# Design review: a minibinder against a VOC family protein from Eubacteriales

The starting design is a helical minibinder of 89 residues that lays its second and third helices across the strands of its target, a VOC family protein from Eubacteriales. All structures and binding outcomes here are computed predictions, and none is measured.

Target sequence: MHFNWCTLHVSNLEASVKFYEEIVGLSIDRHYFSGPDKEIIFMGTGETKLELIYQKDQNEISMGKDISIGFETESLEKLMELLKEKEIPVTGGPIQPNPSIRFIYVKDPDGLSVQFAEHIA

Starting design: SLREEIRRLAEEVIKLLNELEKSVPEKDKDNVRFMKQQAQKMINGKADEGVVKRFIRYFRYRRNLDKRIVAKLIEKLEKILKAVRAMNA

Here is the predicted structure of the unmutated complex.
């Protein structure tokens, strides 16, 4: 078995695409319509994709408090500069639990916790 | 009238979509067929602002489609969007 994708139901597809393109660096892989009310975008070029689902009239999105998704960054410092430019608040960290790793958390447009980790040689 | 303008523009959209379908990747063919079905609804007086906006978004995001045809499609769809908004105002 492979971890093929994680699915996020989103309230604003353009906002979510912008976040995952500009902050995370994912590119659009697939774009589908499923009837007139549902639109699906898969993001990423690796084995595992992020699936964004827009459903017309789904106006309450609850991402939950006990889940996060994580991405590796080459430079947490450069990412934090970008987040500041885009006016996206850091919601957790920086946390460095040991010499080898440091990470932060931000919220995506629907409140999902997203972790960015830098491995320190 | 705005309804007749929408009908004429949607007929042009279907012609462009038929042309586009000849060259799209296999993974885009279902999307093109769906868009033709929706353009027919626009001809029949059932144009939906949200659907038109999502078609424009699709063509702006897809980079691997025939750029000449896509540019014409976006132009026609934007005119349809303006006409639909004017009818709903």
């Amino acid at each position: 078995m492979h971890f093929n994708w994680c699915t996020l139901h989103v309230s604003n597809l353009e906002a979510s695409v912008k976040f995952y393109e500009e902050i995370v660096g994912l590119s659009i892989d697939r774009h589908y319509f499923s009837g007139p009310d549902k639109e699906i975008i898969f993001m990423g070029t690796g084995e595992t994709k992020l699936e964004l689902i827009y459903q017309k009239d789904q106006n309450e999105i609850s991402m939950g408090k006990d889940i996060s998704i994580g991405f590796e960054t080459e430079s947490l410092e450069k990412l934090m500069e970008l987040l500041k430019e885009k006016e996206i608040p850091v919601t957790g960290g920086p946390i460095q639990p040991n010499p080898s790793i440091r990470f932060i958390y931000v919220k995506d447009p629907d409140g999902l916790s997203v972790q960015f980790a830098e491995h320190i040689a | 009238s705005l309804r007749e303008e929408i009908r004429r523009l949607a007929e042009e959209v279907i012609k462009l979509l038929n042309e586009l379908e000849k060259s799209v990747p296999e993974k885009d063919k279902d999307n093109v067929r769906f868009m033709k079905q929706q353009a027919q609804k626009m001809i029949n007086g059932k144009a939906d602002e949200g659907v038109v906006k999502r078609f424009i978004r699709y063509f702006r995001y897809r980079r691997n489609l025939d750029k000449r045809i896509v540019a014409k499609l976006i132009e026609k769809l934007e005119k349809i969007l303006k006409a639909v908004r004017a009818m709903n105002a």

On binder helix 2, N31 hydrogen-bonds to the backbone of target H31 and F33, while F34 covers target F33, G35 and P36. On helix 3, R54 bonds to the backbone of target P36, F55 and Y58 meet target F33, R57 pairs with target E14 and E39, and Y61 rests against target V17, I28, H31 and I41. This design is the first baseline, and substitutions carry forward only when a candidate improves on the baseline.

## 1. S23T and Y61L

With S23T and Y61L introduced, predicted affinity falls. Binder position 23 makes no lasting contact in either form. At position 61, leucine keeps target V17 and H31 but loses I28 and I41. Its shorter reach may be the cost, despite new contacts from binder K27 and R62, though neither substitution is tested alone.

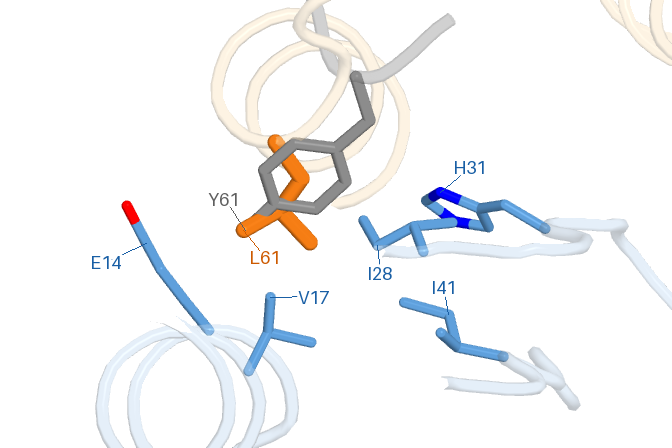
Y61L beside target V17, I28, H31 and I41, with the old side chain in gray, the new in orange and target residues in blue. Here and below, any dashes link polar atoms that lie close in one sampled model; a bond that most other predictions lack is treated as absent in the text.

## 2. R57S and Y58L

R57S with Y58L seems to diminish predicted affinity sharply. Serine cannot reproduce the arginine's salt bridges to target E14 and E39, and leucine lacks the ring that lies against target H31 and F33. Either loss could matter, but the binder cannot be placed reliably enough to tell.

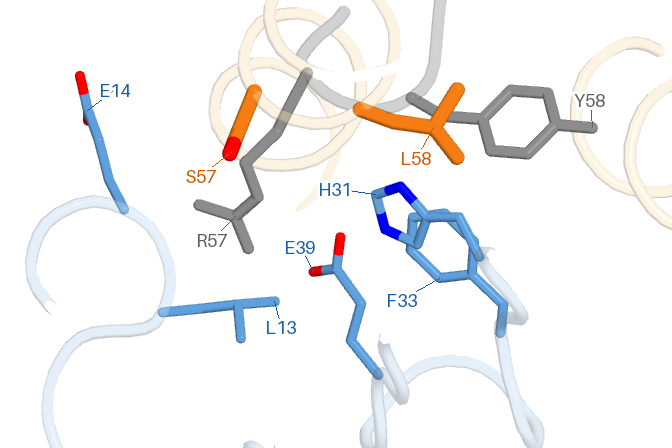
R57S and Y58L near target E14, H31, F33 and E39.

## 3. F55L and Y58M

Carrying F55L and Y58M, the binder forms a far weaker modelled interaction than the baseline does. Both substitutions remove rings from around target F33, and no dependable binding arrangement emerges. Flexible aliphatic side chains may be poor replacements for a flat aromatic face here.

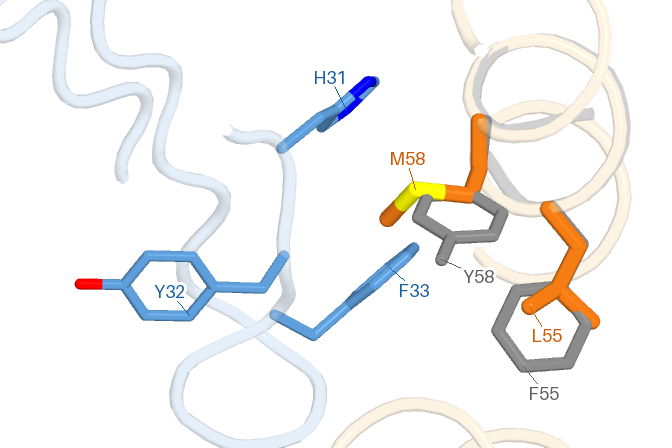
Y58M and F55L with target H31, Y32 and F33.

## 4. Q38N and D48E

With Q38N and D48E in place, computed affinity drops. In the baseline, binder Q38 only grazes target P36, while D48 forms a salt bridge with target K56. Both substitutions keep their functional group and alter its reach, but the resulting complex is too uncertain to explain the decline.

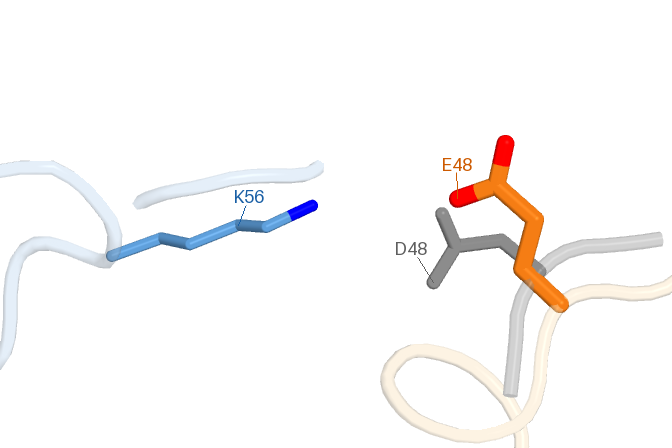
D48E alongside target K56.

## 5. K27Q and F55V

K27Q with F55V appears to enhance predicted affinity, and this candidate becomes the baseline. Like the lysine, Q27 brushes target D29 and Y32, and it also approaches target R30. The small V55 hardly reaches target F33, but binder M35 now settles against that ring, while binder Y61 loses target H31. Removing a positive charge near target R30 could help, as could easing crowding around target F33.

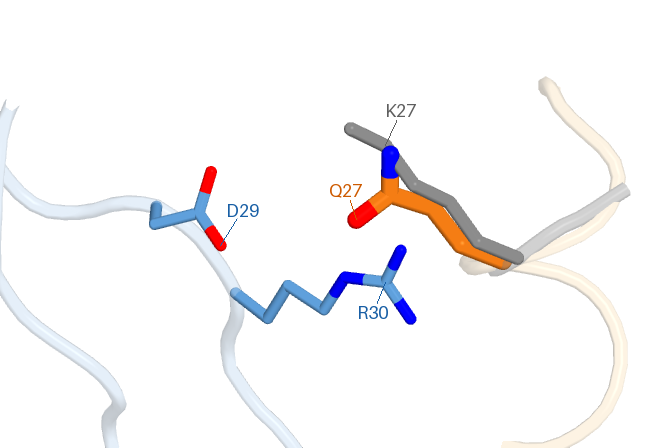
K27Q next to target D29 and R30.

## 6. R57G, V70S and A86E

Carrying R57G, V70S and A86E, the binder is predicted to bind more weakly than the baseline. Glycine gives up packing with target L13 and a salt bridge to target E39, although binder R60 and Y61 pick up target E14. The other substitutions lie on helix 4, off the interface, and might affect the fold, so the decline cannot be assigned to glycine.

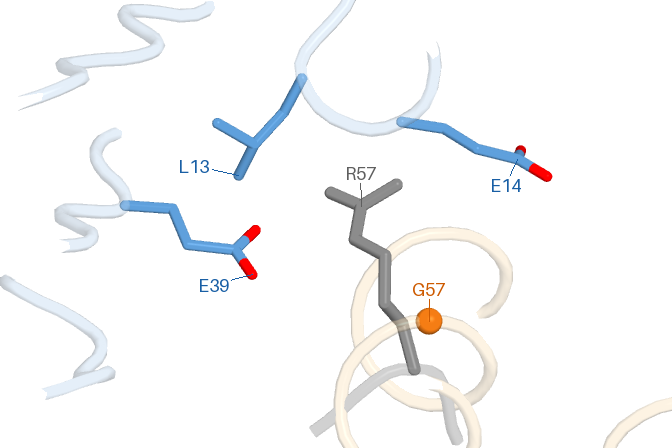
R57G with target L13, E14 and E39.

## 7. F34Y and R63W

With F34Y and R63W introduced, predicted affinity falls steeply, and the binder has no reliable placement. Its loop residue R63 has no steady partner in the baseline, whereas F34 fits against target F33, G35 and P36. An added hydroxyl may suit that nonpolar patch poorly, though the bulky tryptophan could also contribute.

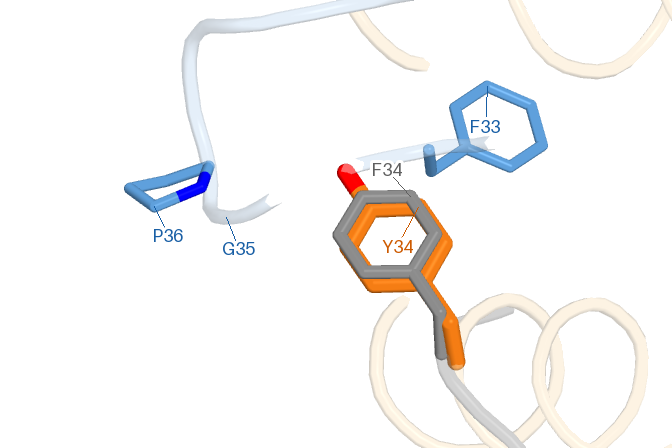
F34Y beside target F33, G35 and P36.

## 8. N31E and R54Q

N31E with R54Q seems to diminish computed affinity greatly, leaving the complex poorly defined. Glutamate's side chain cannot donate a hydrogen bond as asparagine's can, which probably disrupts the pairing with the backbone of target H31 and F33. Glutamine may also be too short to replace arginine against target P36, E39 and Y54.

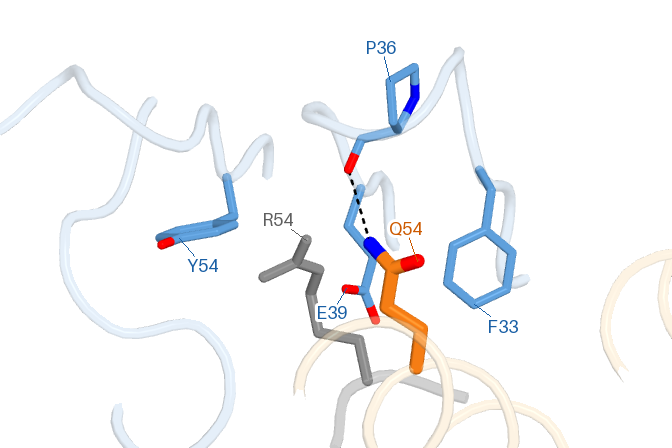
R54Q among target F33, P36, E39 and Y54.

## 9. F34L and V51K

Carrying F34L and V51K, the binder forms a much weaker predicted interaction than the baseline does. Binder F34 and V51 both lean on target P36. Trading one for a smaller side chain and the other for a charged one plausibly spoils that hydrophobic cover, though no trustworthy arrangement is available to confirm it.

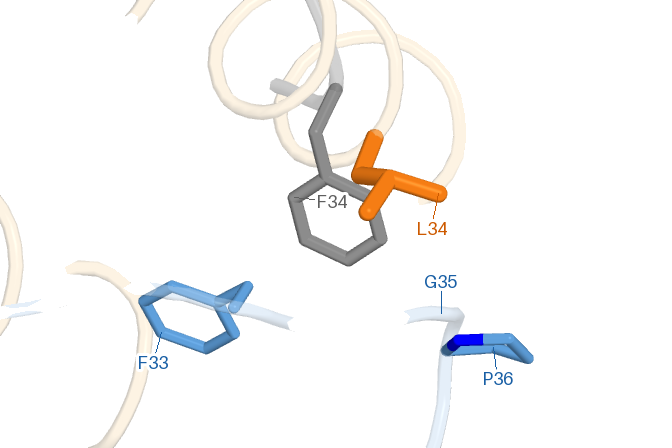
F34L near target F33, G35 and P36.

## 10. R57L and Y58E

With R57L and Y58E in place, expected affinity plunges, and the binder's position is uncertain. Leucine cannot keep the salt bridge to target E39. Glutamate replaces the ring against target H31 and F33 with a negative charge, which would probably be costly to bury.

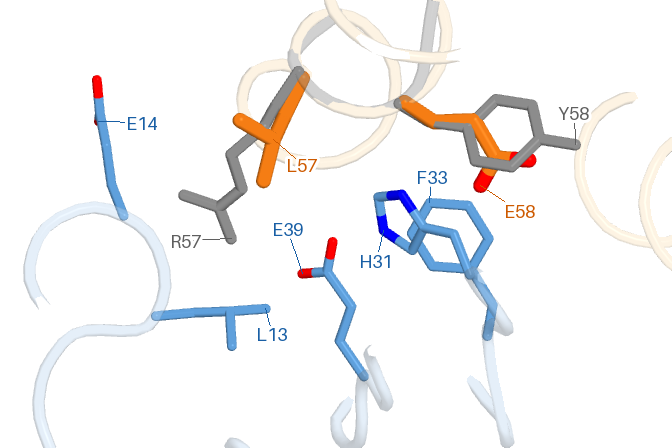
R57L and Y58E, overlaid on the baseline's pose, with target E14, H31, F33 and E39.

## 11. N31W and V51F

N31W with V51F appears to cut predicted affinity severely, and no convincing complex forms. Tryptophan lacks the compact amide that bonds to the backbone of target H31 and F33, and phenylalanine adds bulk where valine already meets target P36. Either could hold the helices away from the surface.

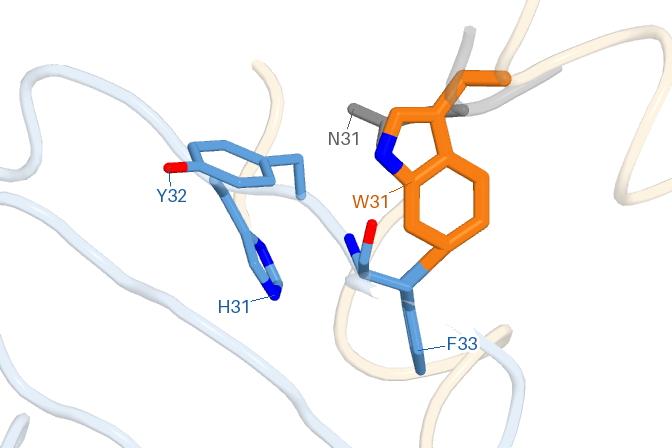
N31W alongside target H31, Y32 and F33.

## 12. Q38F, V51L and V55L

Carrying Q38F, V51L and V55L, the binder has a weaker modelled interaction than the baseline. L55 gains packing against target F33, but L51 only skims target P36 and F38 finds no steady partner. The larger hydrophobic residues seem to bring no better fit overall, and the looser hold on the proline may outweigh the gain.

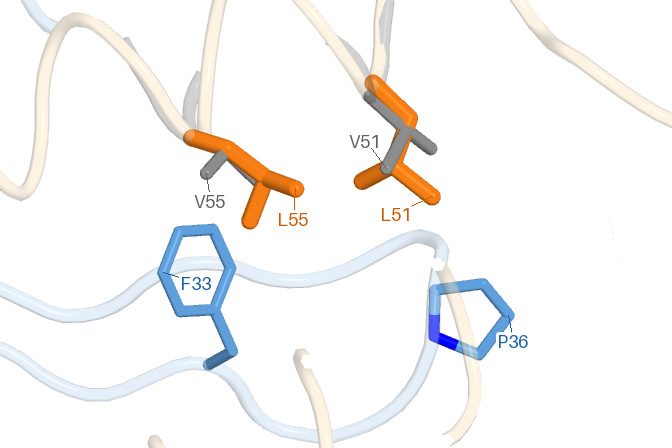
V51L and V55L with target F33 and P36.

## 13. Q27R, R54K and V55M

With Q27R, R54K and V55M introduced, computed affinity falls a long way. R27 sits against target R30, where the like charges probably repel. K54 keeps the backbone bond to target P36 but loses target Y54, and M55 makes no lasting contact. Binder V51 and R57 also slip off target P36 and L13 respectively, so several losses may add up.

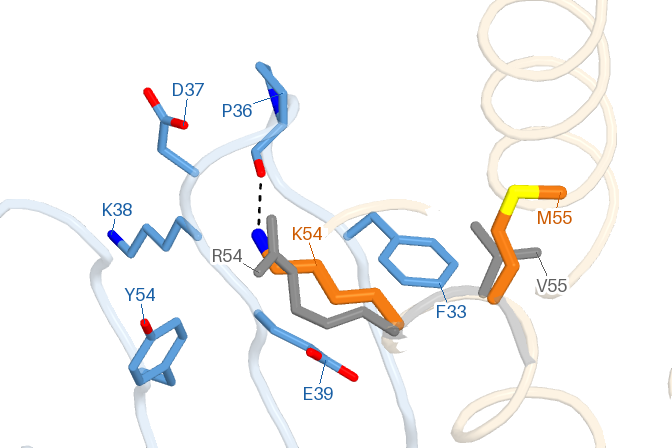
R54K and V55M near target F33, P36, E39 and Y54.

## 14. R54M and Y58F

R54M with Y58F seems to enhance predicted affinity, and both pass into the baseline. Methionine gives up the backbone hydrogen bond but lies against target F33, P36 and E39, and binder R57 regains its salt bridge to target E14. F58 keeps the tyrosine's contacts with target H31 and F33, suggesting that the hydroxyl is dispensable. The gain belongs to the pair.

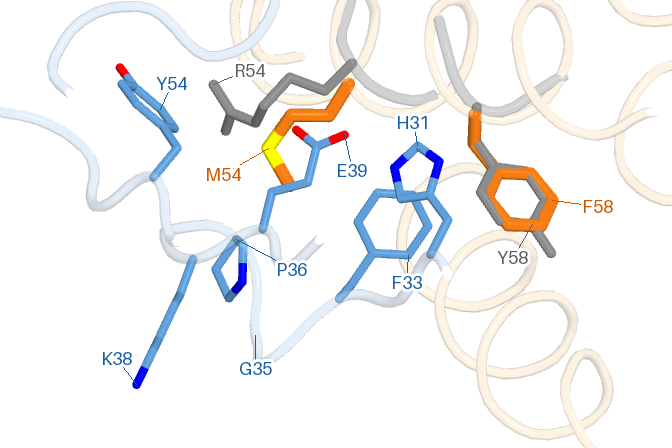
R54M and Y58F among target H31, F33, P36, E39 and Y54.

## 15. M54R and Y61L

Carrying M54R and Y61L, the binder is expected to bind less tightly than the baseline. R54 recovers the backbone bond to target P36, while L61 exchanges target I28 and I41 for E14. Binder R57 loses target E14, and binder V51 loses target P36. These losses apparently outweigh new links from binder R62 to target H31 and from binder R63 to target E21.

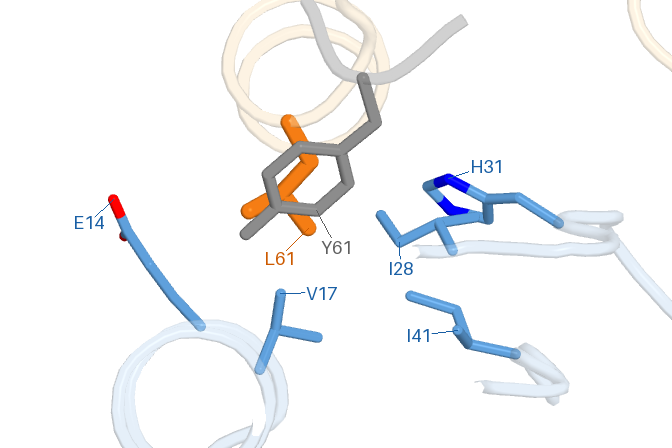
Y61L with target E14, V17, I28, H31 and I41.

## 16. N31T and F34Y

With N31T and F34Y in place, predicted affinity drops sharply. Threonine still touches target F33 but makes none of the asparagine's backbone hydrogen bonds. Y34 keeps target F33 and G35 but loses P36. Both changes loosen helix 2's contacts, in keeping with the earlier declines involving these positions.

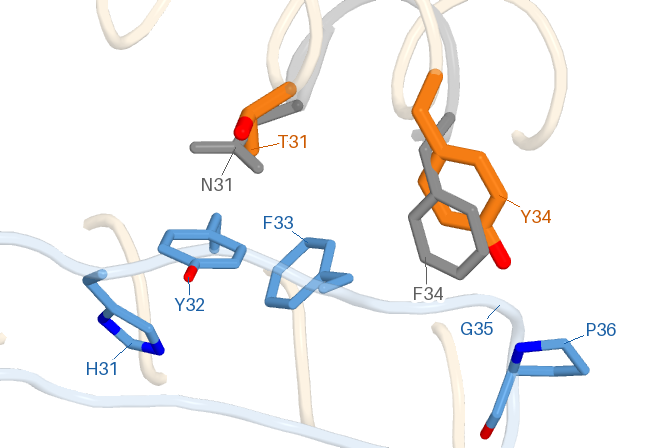
F34Y and N31T beside target H31, Y32, F33, G35 and P36.

## 17. R57G and F58Y

R57G with F58Y appears to diminish modelled affinity greatly, with no dependable placement. Glycine removes the salt bridges to target E14 and E39, and tyrosine returns a hydroxyl near target H31 and F33. Since earlier baselines tolerate that tyrosine, one possible cause is that neither binder position 54 nor 57 now offers target E39 a positive charge.

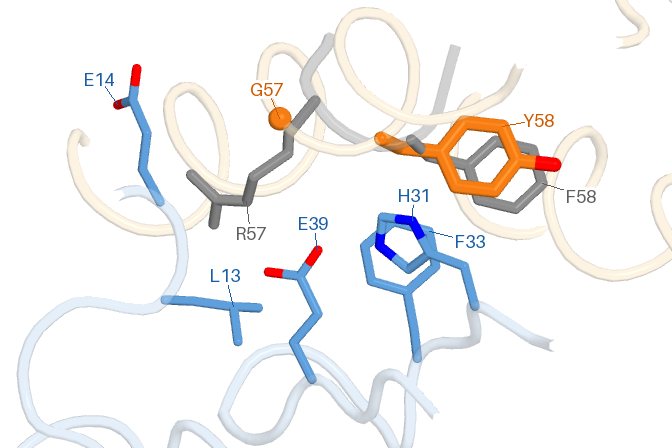
F58Y and R57G near target E14, H31, F33 and E39.

## 18. M54R, R57G and Y61L

Carrying M54R, R57G and Y61L, the binder forms a stronger predicted interaction than the baseline does, and all three are kept. G57 only brushes target E14, while R54 takes over the salt bridge to target E39 and bonds to the backbone of target P36. L61 loses target I28 and I41 but rests on target E14, V17 and H31, with binder R62 also meeting that histidine.

This candidate differs from candidate 15 only by R57G, so glycine helps in this setting. It may relieve competition between neighboring arginines for target E39.

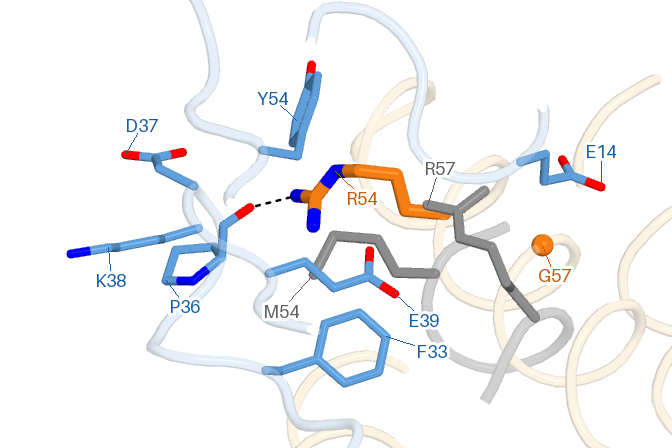
M54R and R57G with target E14, P36, E39 and Y54.

## The resulting design

Candidate 18 is the best overall. It is predicted to bind far better than the start, with a confidently modelled interface. Its net substitutions are K27Q, F55V, R57G, Y58F and Y61L.

Final sequence: SLREEIRRLAEEVIKLLNELEKSVPEQDKDNVRFMKQQAQKMINGKADEGVVKRVIGFFRLRRNLDKRIVAKLIEKLEKILKAVRAMNA

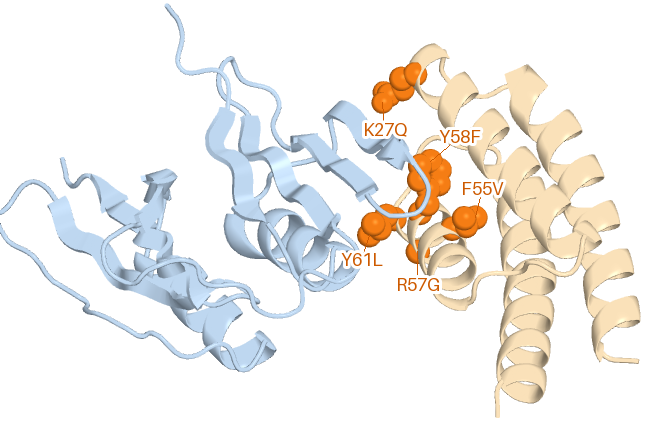
The whole final complex, with the target in pale blue, the binder in pale orange and side chains that differ from the start as orange spheres.

## What this target wants from a binder

On helix 2, the predictions favor neutral amides that bond to the target's strand backbone: Q27 for target D29 and H31, and N31 for target H31 and F33. They also favor close nonpolar cover around target F33 and P36, supplied by binder F34, M35, V51 and an aromatic ring at position 58. A small valine suffices at binder position 55.

Target E39 appears to want an arginine partner. The best design supplies it from position 54, with glycine at 57. Leucine at binder position 61 covers target V17 but is favored only in that combination. Beyond it, binder R62 meets target H31 and binder R63 pairs with target E21.

The predictions disfavor candidates that replace binder N31 or F34, enlarge V51, remove the ring at 58, put arginine beside target R30 or leave target E39 without a positive partner. Because the substitutions come in groups, most of these preferences are inferences and are best tested singly.